# Substitutions in a nanobody designed against UPF0234 protein A7sIIA15_00760

The target was UPF0234 protein A7sIIA15_00760 from Actinomycetota, or possibly one domain of it.

Target sequence: MAADASFDVTSKIDRMELDNAINQAIREIDTRFDFKNTGSKIELEGEKVLIEADTEERAKAALDVVKDKMIKRGVSLKHLDAGAPQLSGKIYKIAAPLKEGISTENAKKIAKLVRDEGPKSVKTQIQGDELRVTSKSRDDLQATMAMIKDGGWDFAVQFTNFR

Starting nanobody (both chains numbered sequentially): QVQLQESGGGLVQAGGSLRLSCAASGNISSSSFFGWYRQAPGKEREFVAGILDKTVLFYADSVKGRFTISRDNAKNTVYLQMNSLKPEDTAVYYCAVLVVLRGRRGDYYRYWGQGTQVTVSS

This is the structural model for those sequences.
Amino acid sequence: MAADASFDVTSKIDRMELDNAINQAIREIDTRFDFKNTGSKIELEGEKVLIEADTEERAKAALDVVKDKMIKRGVSLKHLDAGAPQLSGKIYKIAAPLKEGISTENAKKIAKLVRDEGPKSVKTQIQGDELRVTSKSRDDLQATMAMIKDGGWDFAVQFTNFR
Amino acid sequence: QVQLQESGGGLVQAGGSLRLSCAASGNISSSSFFGWYRQAPGKEREFVAGILDKTVLFYADSVKGRFTISRDNAKNTVYLQMNSLKPEDTAVYYCAVLVVLRGRRGDYYRYWGQGTQVTVSS
Repeated sequence: MAADASFDVTSKIDRMELDNAINQAIREIDTRFDFKNTGSKIELEGEKVLIEADTEERAKAALDVVKDKMIKRGVSLKHLDAGAPQLSGKIYKIAAPLKEGISTENAKKIAKLVRDEGPKSVKTQIQGDELRVTSKSRDDLQATMAMIKDGGWDFAVQFTNFR
Repeated sequence: QVQLQESGGGLVQAGGSLRLSCAASGNISSSSFFGWYRQAPGKEREFVAGILDKTVLFYADSVKGRFTISRDNAKNTVYLQMNSLKPEDTAVYYCAVLVVLRGRRGDYYRYWGQGTQVTVSS
């Protein structure tokens, strides 16, 4: 009996590309005239992006620069949970935690889509913060991958570990 | 209701390069799965390369490192860059797209182009 084909559904940040995006954003802030002498700062601190600026509008503008670089580097904005600017003393701050992994709740949503609307040969298995998708039919898997990609999720989805 | 037109085939010496194009018409999603297949005389059609998007790419072992698949969603076109061609690569090359159909569970269809001949001389 031929081995089943498979792929994994993940929600993982490419850390090299994220680092590159953040560094590009920092350099843009450092060189733009409208950020000069404003206290504007972008940092990647552990599992969050921290932005500081002298005004609410400038903090939002710096966040937009981060988002632009992430998009250009292929890092989904759904990994970024940016809050509203908060005033702390004289400085406006945005804390934007990074989100990774597929929660059990979200894995169940994907599994339900596959079970209810996917080809019958396709099975899913929750594996930690990932979802394994298998089938004896490679065409069924390709259709399922396309269906999952087009699912409109509010979390980032990537496909990997193709067999 | 989807039509595929391949182009770029021809005769090339071993070690040479060719670039195949596949223009798609009709109503297809940017999430559709495109593939290149090939069929040599007397043999079954075999998978060559596939693409869902820039980060989801597949290659048959026999072409890995030599062929590159890419996709231009604005032009609805898929490309196959074939480098370091070998006589064994001689075949009719077919473009295909897998389209998930609206409606009932698991319905999809694979549309095929008419094929383009690639001949690699020794």

All structures and binding outcomes described here were computational predictions, and none came from an assay.

## Step 1: Y108F/R110Y

Evaluation of Y108F/R110Y suggested much poorer binding. In the starting template, CDR3 residue Tyr108 packed against target Asp139, Asp140 and Ala143 and hydrogen-bonded to the side chain and backbone of Asp140. Binder Arg110 formed a salt bridge with target Asp139 and a hydrogen bond with Gln142. The variant could not be docked reliably, perhaps because it lacked both a hydroxyl and a positive charge suited to this acidic patch.

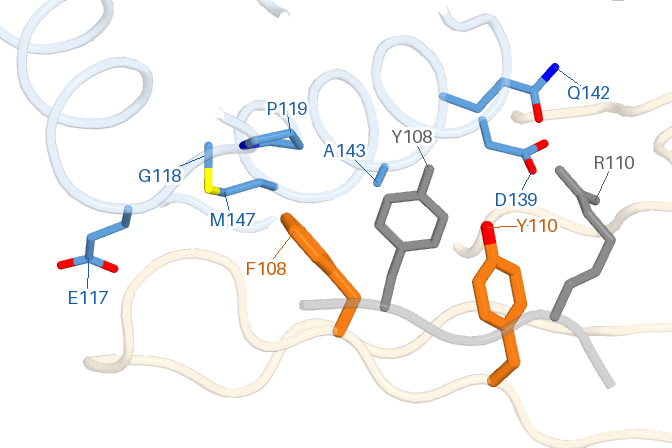
Y108F/R110Y near target Asp139, Gln142 and Ala143, with old side chains in gray, new ones in orange and target residues in blue. These views use one predicted model apiece and draw its polar contacts as dashes; a bond that most other predictions lack is treated as absent in the text.

## Step 2: L57Q

Introducing L57Q produced no real shift in predicted binding. Neither leucine nor glutamine at this CDR2 position held a steady target contact, which probably explained the tolerance, although neighboring Val56 lost its packing against target Phe162. The template was unchanged.

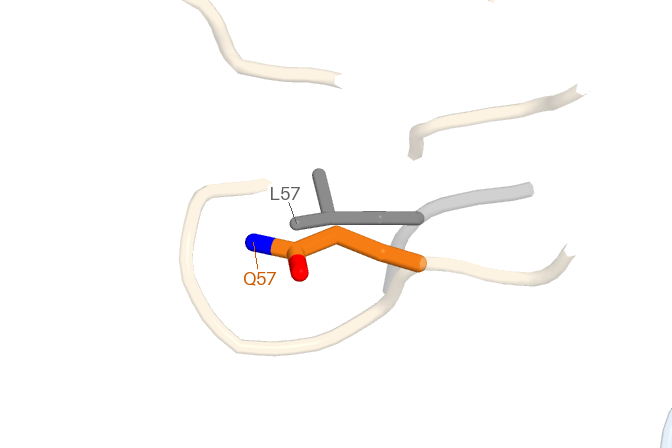
L57Q, with no target residue close enough to be drawn.

## Step 3: L52G/F58Y

For L52G/F58Y, the computed verdict was strongly unfavorable. In CDR2, Leu52 had packed against target Met145, Lys149 and Phe159, and Phe58 against Met145 and Phe162. No dependable pose emerged. Glycine may have left a gap over this largely hydrophobic surface, but its effect could not be separated from that of the added hydroxyl.

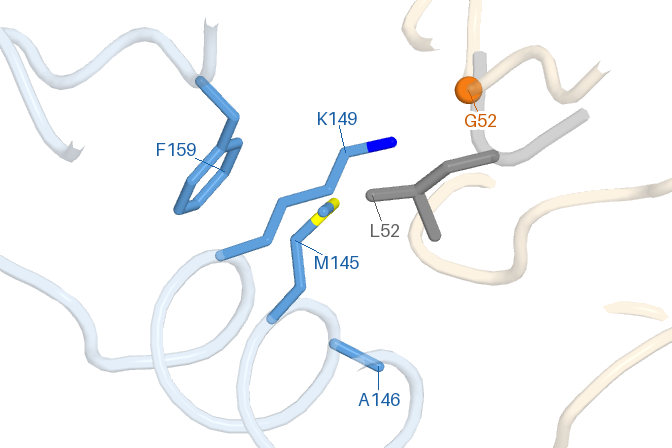
L52G beside target Met145, Ala146, Lys149 and Phe159.

## Step 4: F58D

In the predictions, F58D appeared to boost binding, and the variant became the template. Asp58 gave up the ring's packing against target Met145 and Phe162 and only grazed Arg138. Binder Leu57 took over the contacts with Met145 and Phe162, while Val56 lost Phe159 and Phe162. An acidic group near the target arginine may have helped, though so light a contact did not fully explain the gain.

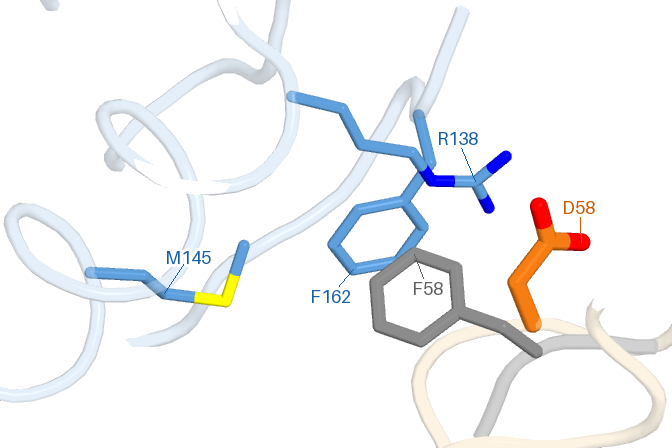
F58D near target Arg138, Met145 and Phe162.

## Step 5: D107K/R110K

D107K/R110K was expected to strengthen the complex and was carried forward. CDR3 position 107 had no steady target contact before or after. Lys110 kept the salt bridge with target Asp139 and added packing against it, but dropped the hydrogen bond to Gln142, which gained one from framework Tyr37.

Binder Val56 regained target Phe159 and Phe162, whereas Ser31 lost its packing on Lys149, Leu52 lost Phe159, and Asp53 lost its salt bridge with Lys149. A more positive CDR3 plausibly suited the acidic surface, but neither substitution was tested alone.

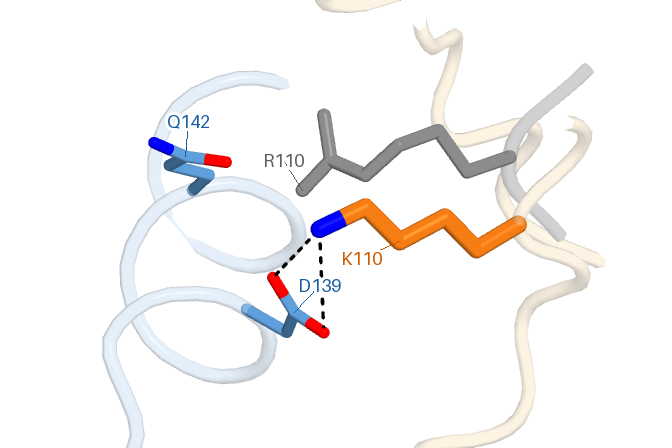
R110K beside target Asp139 and Gln142.

## Step 6: Y108L/K110I

For Y108L/K110I, the model expected binding to fall, and the template was retained. Leu108 packed only against target Asp139, without the tyrosine's hydrogen bonds to Asp140 or its contact with Ala143. Ile110 hardly reached Asp139 and could not form a salt bridge. Binder Tyr37 switched its hydrogen bond from target Gln142 to Asp139. Two aliphatic side chains seemed a poor match for the target's carboxylates.

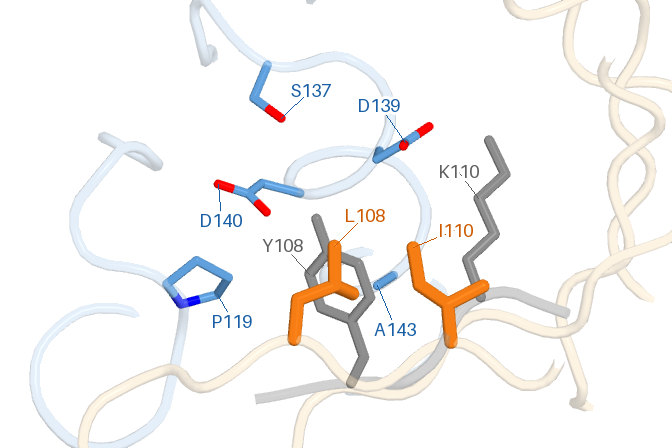
Y108L/K110I near target Asp139, Asp140 and Ala143.

## Step 7: L52R/Y108R

Assessment of L52R/Y108R pointed to far poorer binding. Binder Leu52 had rested on target Met145, Ala146 and Lys149, and Tyr108 had been hydrogen-bonded to Asp140. The variant's placement was too uncertain to assign contacts. Arg52 would have brought a positive charge to a hydrophobic site beside a lysine, a possible liability on top of losing the tyrosine.

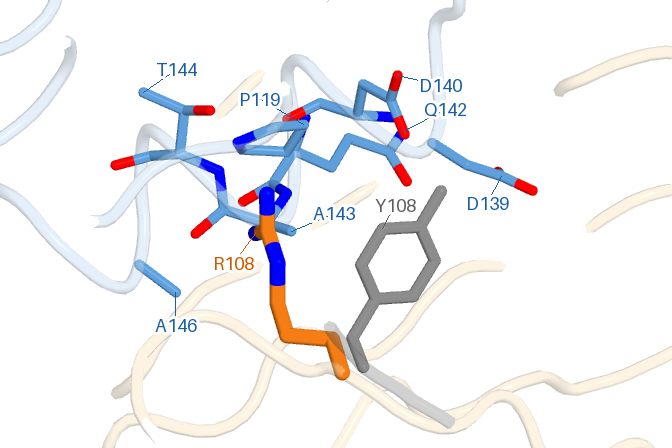
Y108R laid onto the earlier design's pose, near target Asp139, Asp140 and Ala143.

## Step 8: G106R

Introducing G106R brought a steep decline in predicted binding. Gly106 in CDR3 had formed a backbone-to-backbone hydrogen bond with target Glu117. Arg106 replaced this with a salt bridge to the same residue, and the pose shifted. Binder Val56 lost target Phe159 and Phe162 and Leu52 traded Ala146 for Phe159, while the salt bridge from Asp53 to Lys149 returned. The long, charged side chain apparently paired with Glu117 at the expense of the original fit.

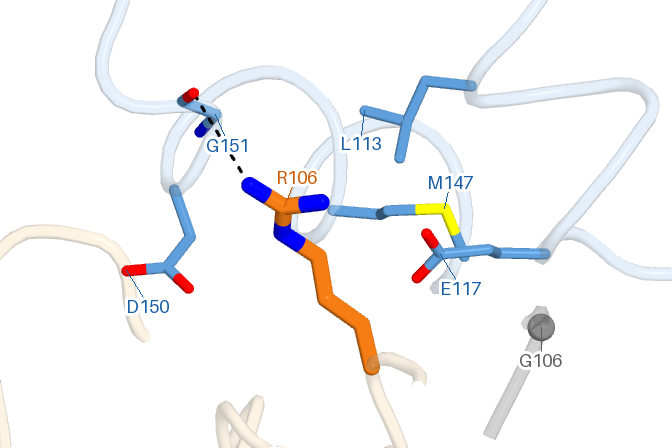
G106R near target Leu113, Glu117, Met147 and Asp150, with the old binder laid onto the new pose.

## Step 9: F33Q/Y108V

The modelled verdict on F33Q/Y108V was markedly unfavorable. Phe33 in CDR1 had packed against target Gln142 and Met145, and Tyr108 against Asp139, Asp140 and Ala143. No credible binding orientation was found. The pair removed two aromatic surfaces, and valine could not supply the side-chain hydrogen bonding to Asp140, so either substitution may have contributed.

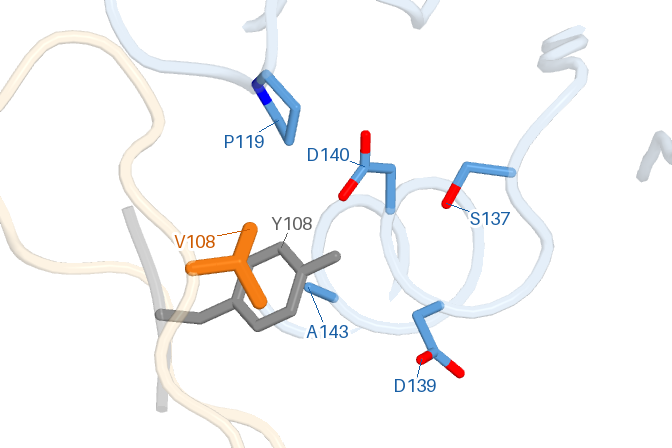
Y108V near target Asp139, Asp140 and Ala143.

## Step 10: L52Q/L98Y

By the calculations, L52Q/L98Y appeared to compromise binding severely. Binder Leu52 had covered target Met145, Ala146 and Lys149, while Leu98 in CDR3 lay against Asp139 and Gln142. The variant yielded no trustworthy pose. Glutamine may have been too polar for the first site, or tyrosine too bulky for the second.

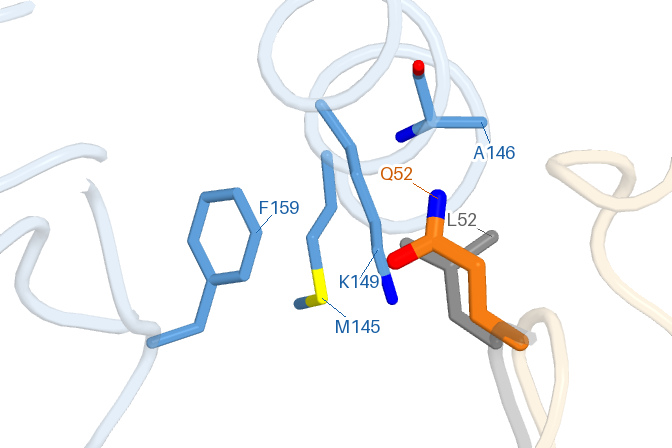
L52Q beside target Met145, Ala146, Lys149 and Phe159.

## Step 11: V56T/G106I

V56T/G106I was predicted to strengthen the complex and became the template. Thr56 in CDR2 kept the valine's packing against target Phe159 and Phe162 but not Lys149. Ile106 preserved the backbone hydrogen bond with target Glu117 and added packing against Gly118, Pro119, Ala143 and Met147. Binder Arg102 gained a salt bridge with Glu117 and contact with Met147, and Asp53 paired with Lys149, while Tyr37 and Arg105 lost some contacts.

Unlike arginine, isoleucine seemed to fill a nonpolar recess without disturbing the backbone pairing, although its contribution was not isolated from that of Thr56.

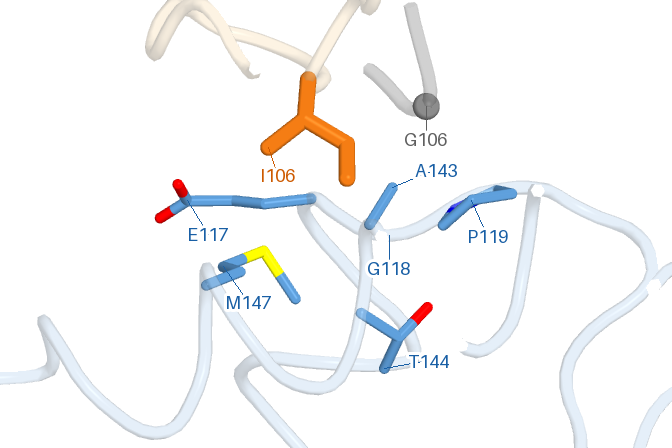
G106I among target Glu117, Gly118, Pro119, Ala143, Thr144 and Met147.

## Step 12: L57F/K110R

With L57F/K110R, binding was expected to fall, and the pair was not adopted. Binder Phe57, like the leucine, only brushed target Phe162. Arg110 kept the salt bridge with Asp139 and traded packing there for a hydrogen bond to Gln142. Binder Arg105 lost its hydrogen bond to the backbone of target Asp116 and its packing on Glu117, while Tyr108 regained a bond to the Asp140 backbone. These mixed changes did not clearly explain the decline.

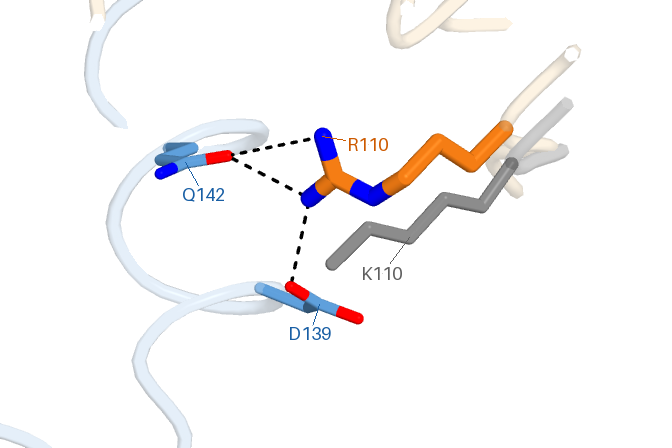
K110R beside target Asp139 and Gln142.

## Step 13: D53E

Evaluation of D53E suggested poorer binding, so the template stood. Both aspartate and glutamate at this CDR2 position packed against target Lys149 and formed a salt bridge with it. The contacts therefore offered no explanation, though the longer, more flexible glutamate may have been costlier to hold in place.

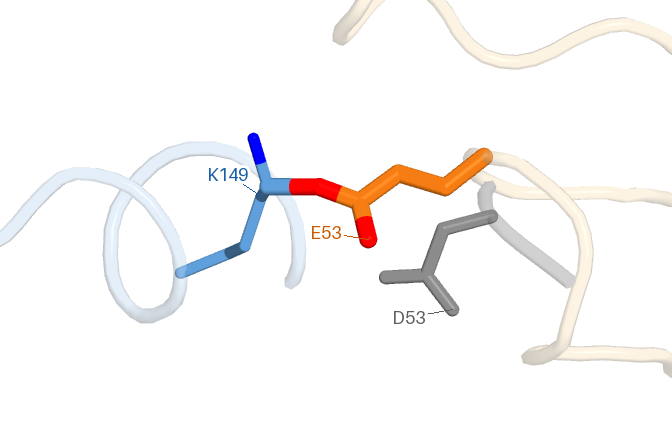
D53E beside target Lys149.

## Step 14: Y108R/K110G

Introducing Y108R/K110G led to a large drop in predicted binding. Arg108 packed against target Asp140 and formed a salt bridge with it, but lost the tyrosine's contacts with Asp139 and Ala143. Gly110 had no steady contact, leaving target Asp139 without its lysine partner. The new ion pair and scattered gains by binder Thr56, Leu98 and Arg102 apparently could not offset these losses.

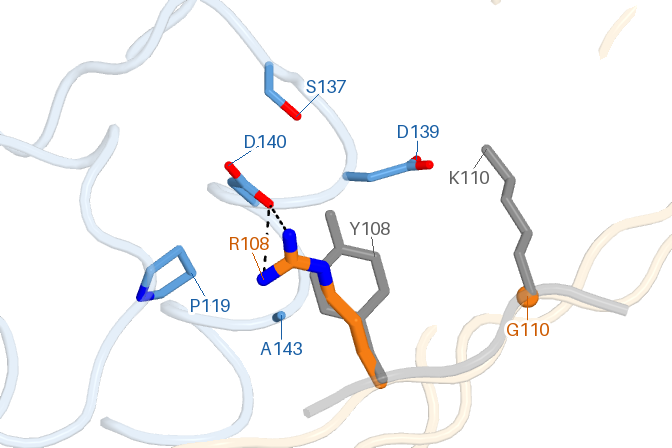
Y108R/K110G near target Asp139, Asp140 and Ala143.

## Step 15: T56P/I106G

For T56P/I106G, the predicted verdict was heavily unfavorable. Binder Pro56 lost target Phe159 and Phe162. Gly106 kept the backbone bond with target Glu117 but none of the isoleucine's packing. Binder Leu57 picked up Met145 and Phe162, while Ser31, Phe33 and Asp53 lost interactions with target Asp150, Met145 and Lys149, respectively. The result was consistent with a role for Ile106, although proline may also have distorted CDR2.

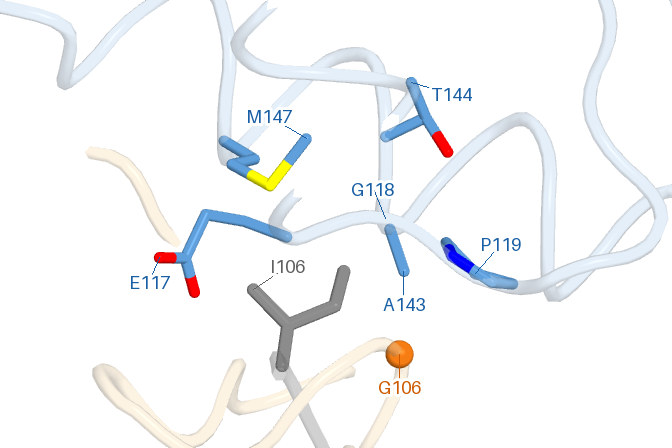
I106G near target Gly118, Pro119, Ala143 and Met147.

## Final design and target preferences

The best design came from step 11 and carried V56T, F58D, G106I, D107K and R110K. It was predicted to bind far better than the starting nanobody, with moderate confidence in the interface.

Final sequence: QVQLQESGGGLVQAGGSLRLSCAASGNISSSSFFGWYRQAPGKEREFVAGILDKTTLDYADSVKGRFTISRDNAKNTVYLQMNSLKPEDTAVYYCAVLVVLRGRRIKYYKYWGQGTQVTVSS

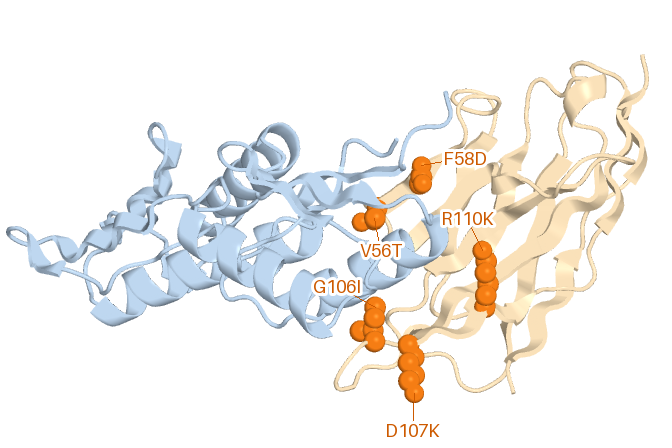
The final complex, with the target in pale blue, the binder in pale orange and side chains that differ from the start as orange spheres.

At the target's acidic Asp139 and Asp140, the predictions favored a hydrogen-bonding aromatic residue at binder position 108 and a positive charge at 110, where the best design had lysine. Every variant lacking Tyr108 fared worse, although each carried a second substitution. Position 106 appeared to suit a branched hydrophobic side chain that reached target Pro119, Ala143 and Met147 while keeping the backbone bond to Glu117, which was also contacted by binder Arg102 and Arg105.

Over target Met145, Phe159 and Phe162, the favored design packed with Phe33, Leu52 and Thr56. Leu52, like Tyr108, was only replaced as part of a pair, always with a predicted loss. Short acidic side chains were preferred at binder positions 53 and 58, which formed salt bridges with target Lys149 and Arg138 in the final model.

The predictions argued against arginine at 106 and glutamate at 53. Less directly, they disfavored glycine or polar residues at 52, proline at 56, and uncharged residues at 110.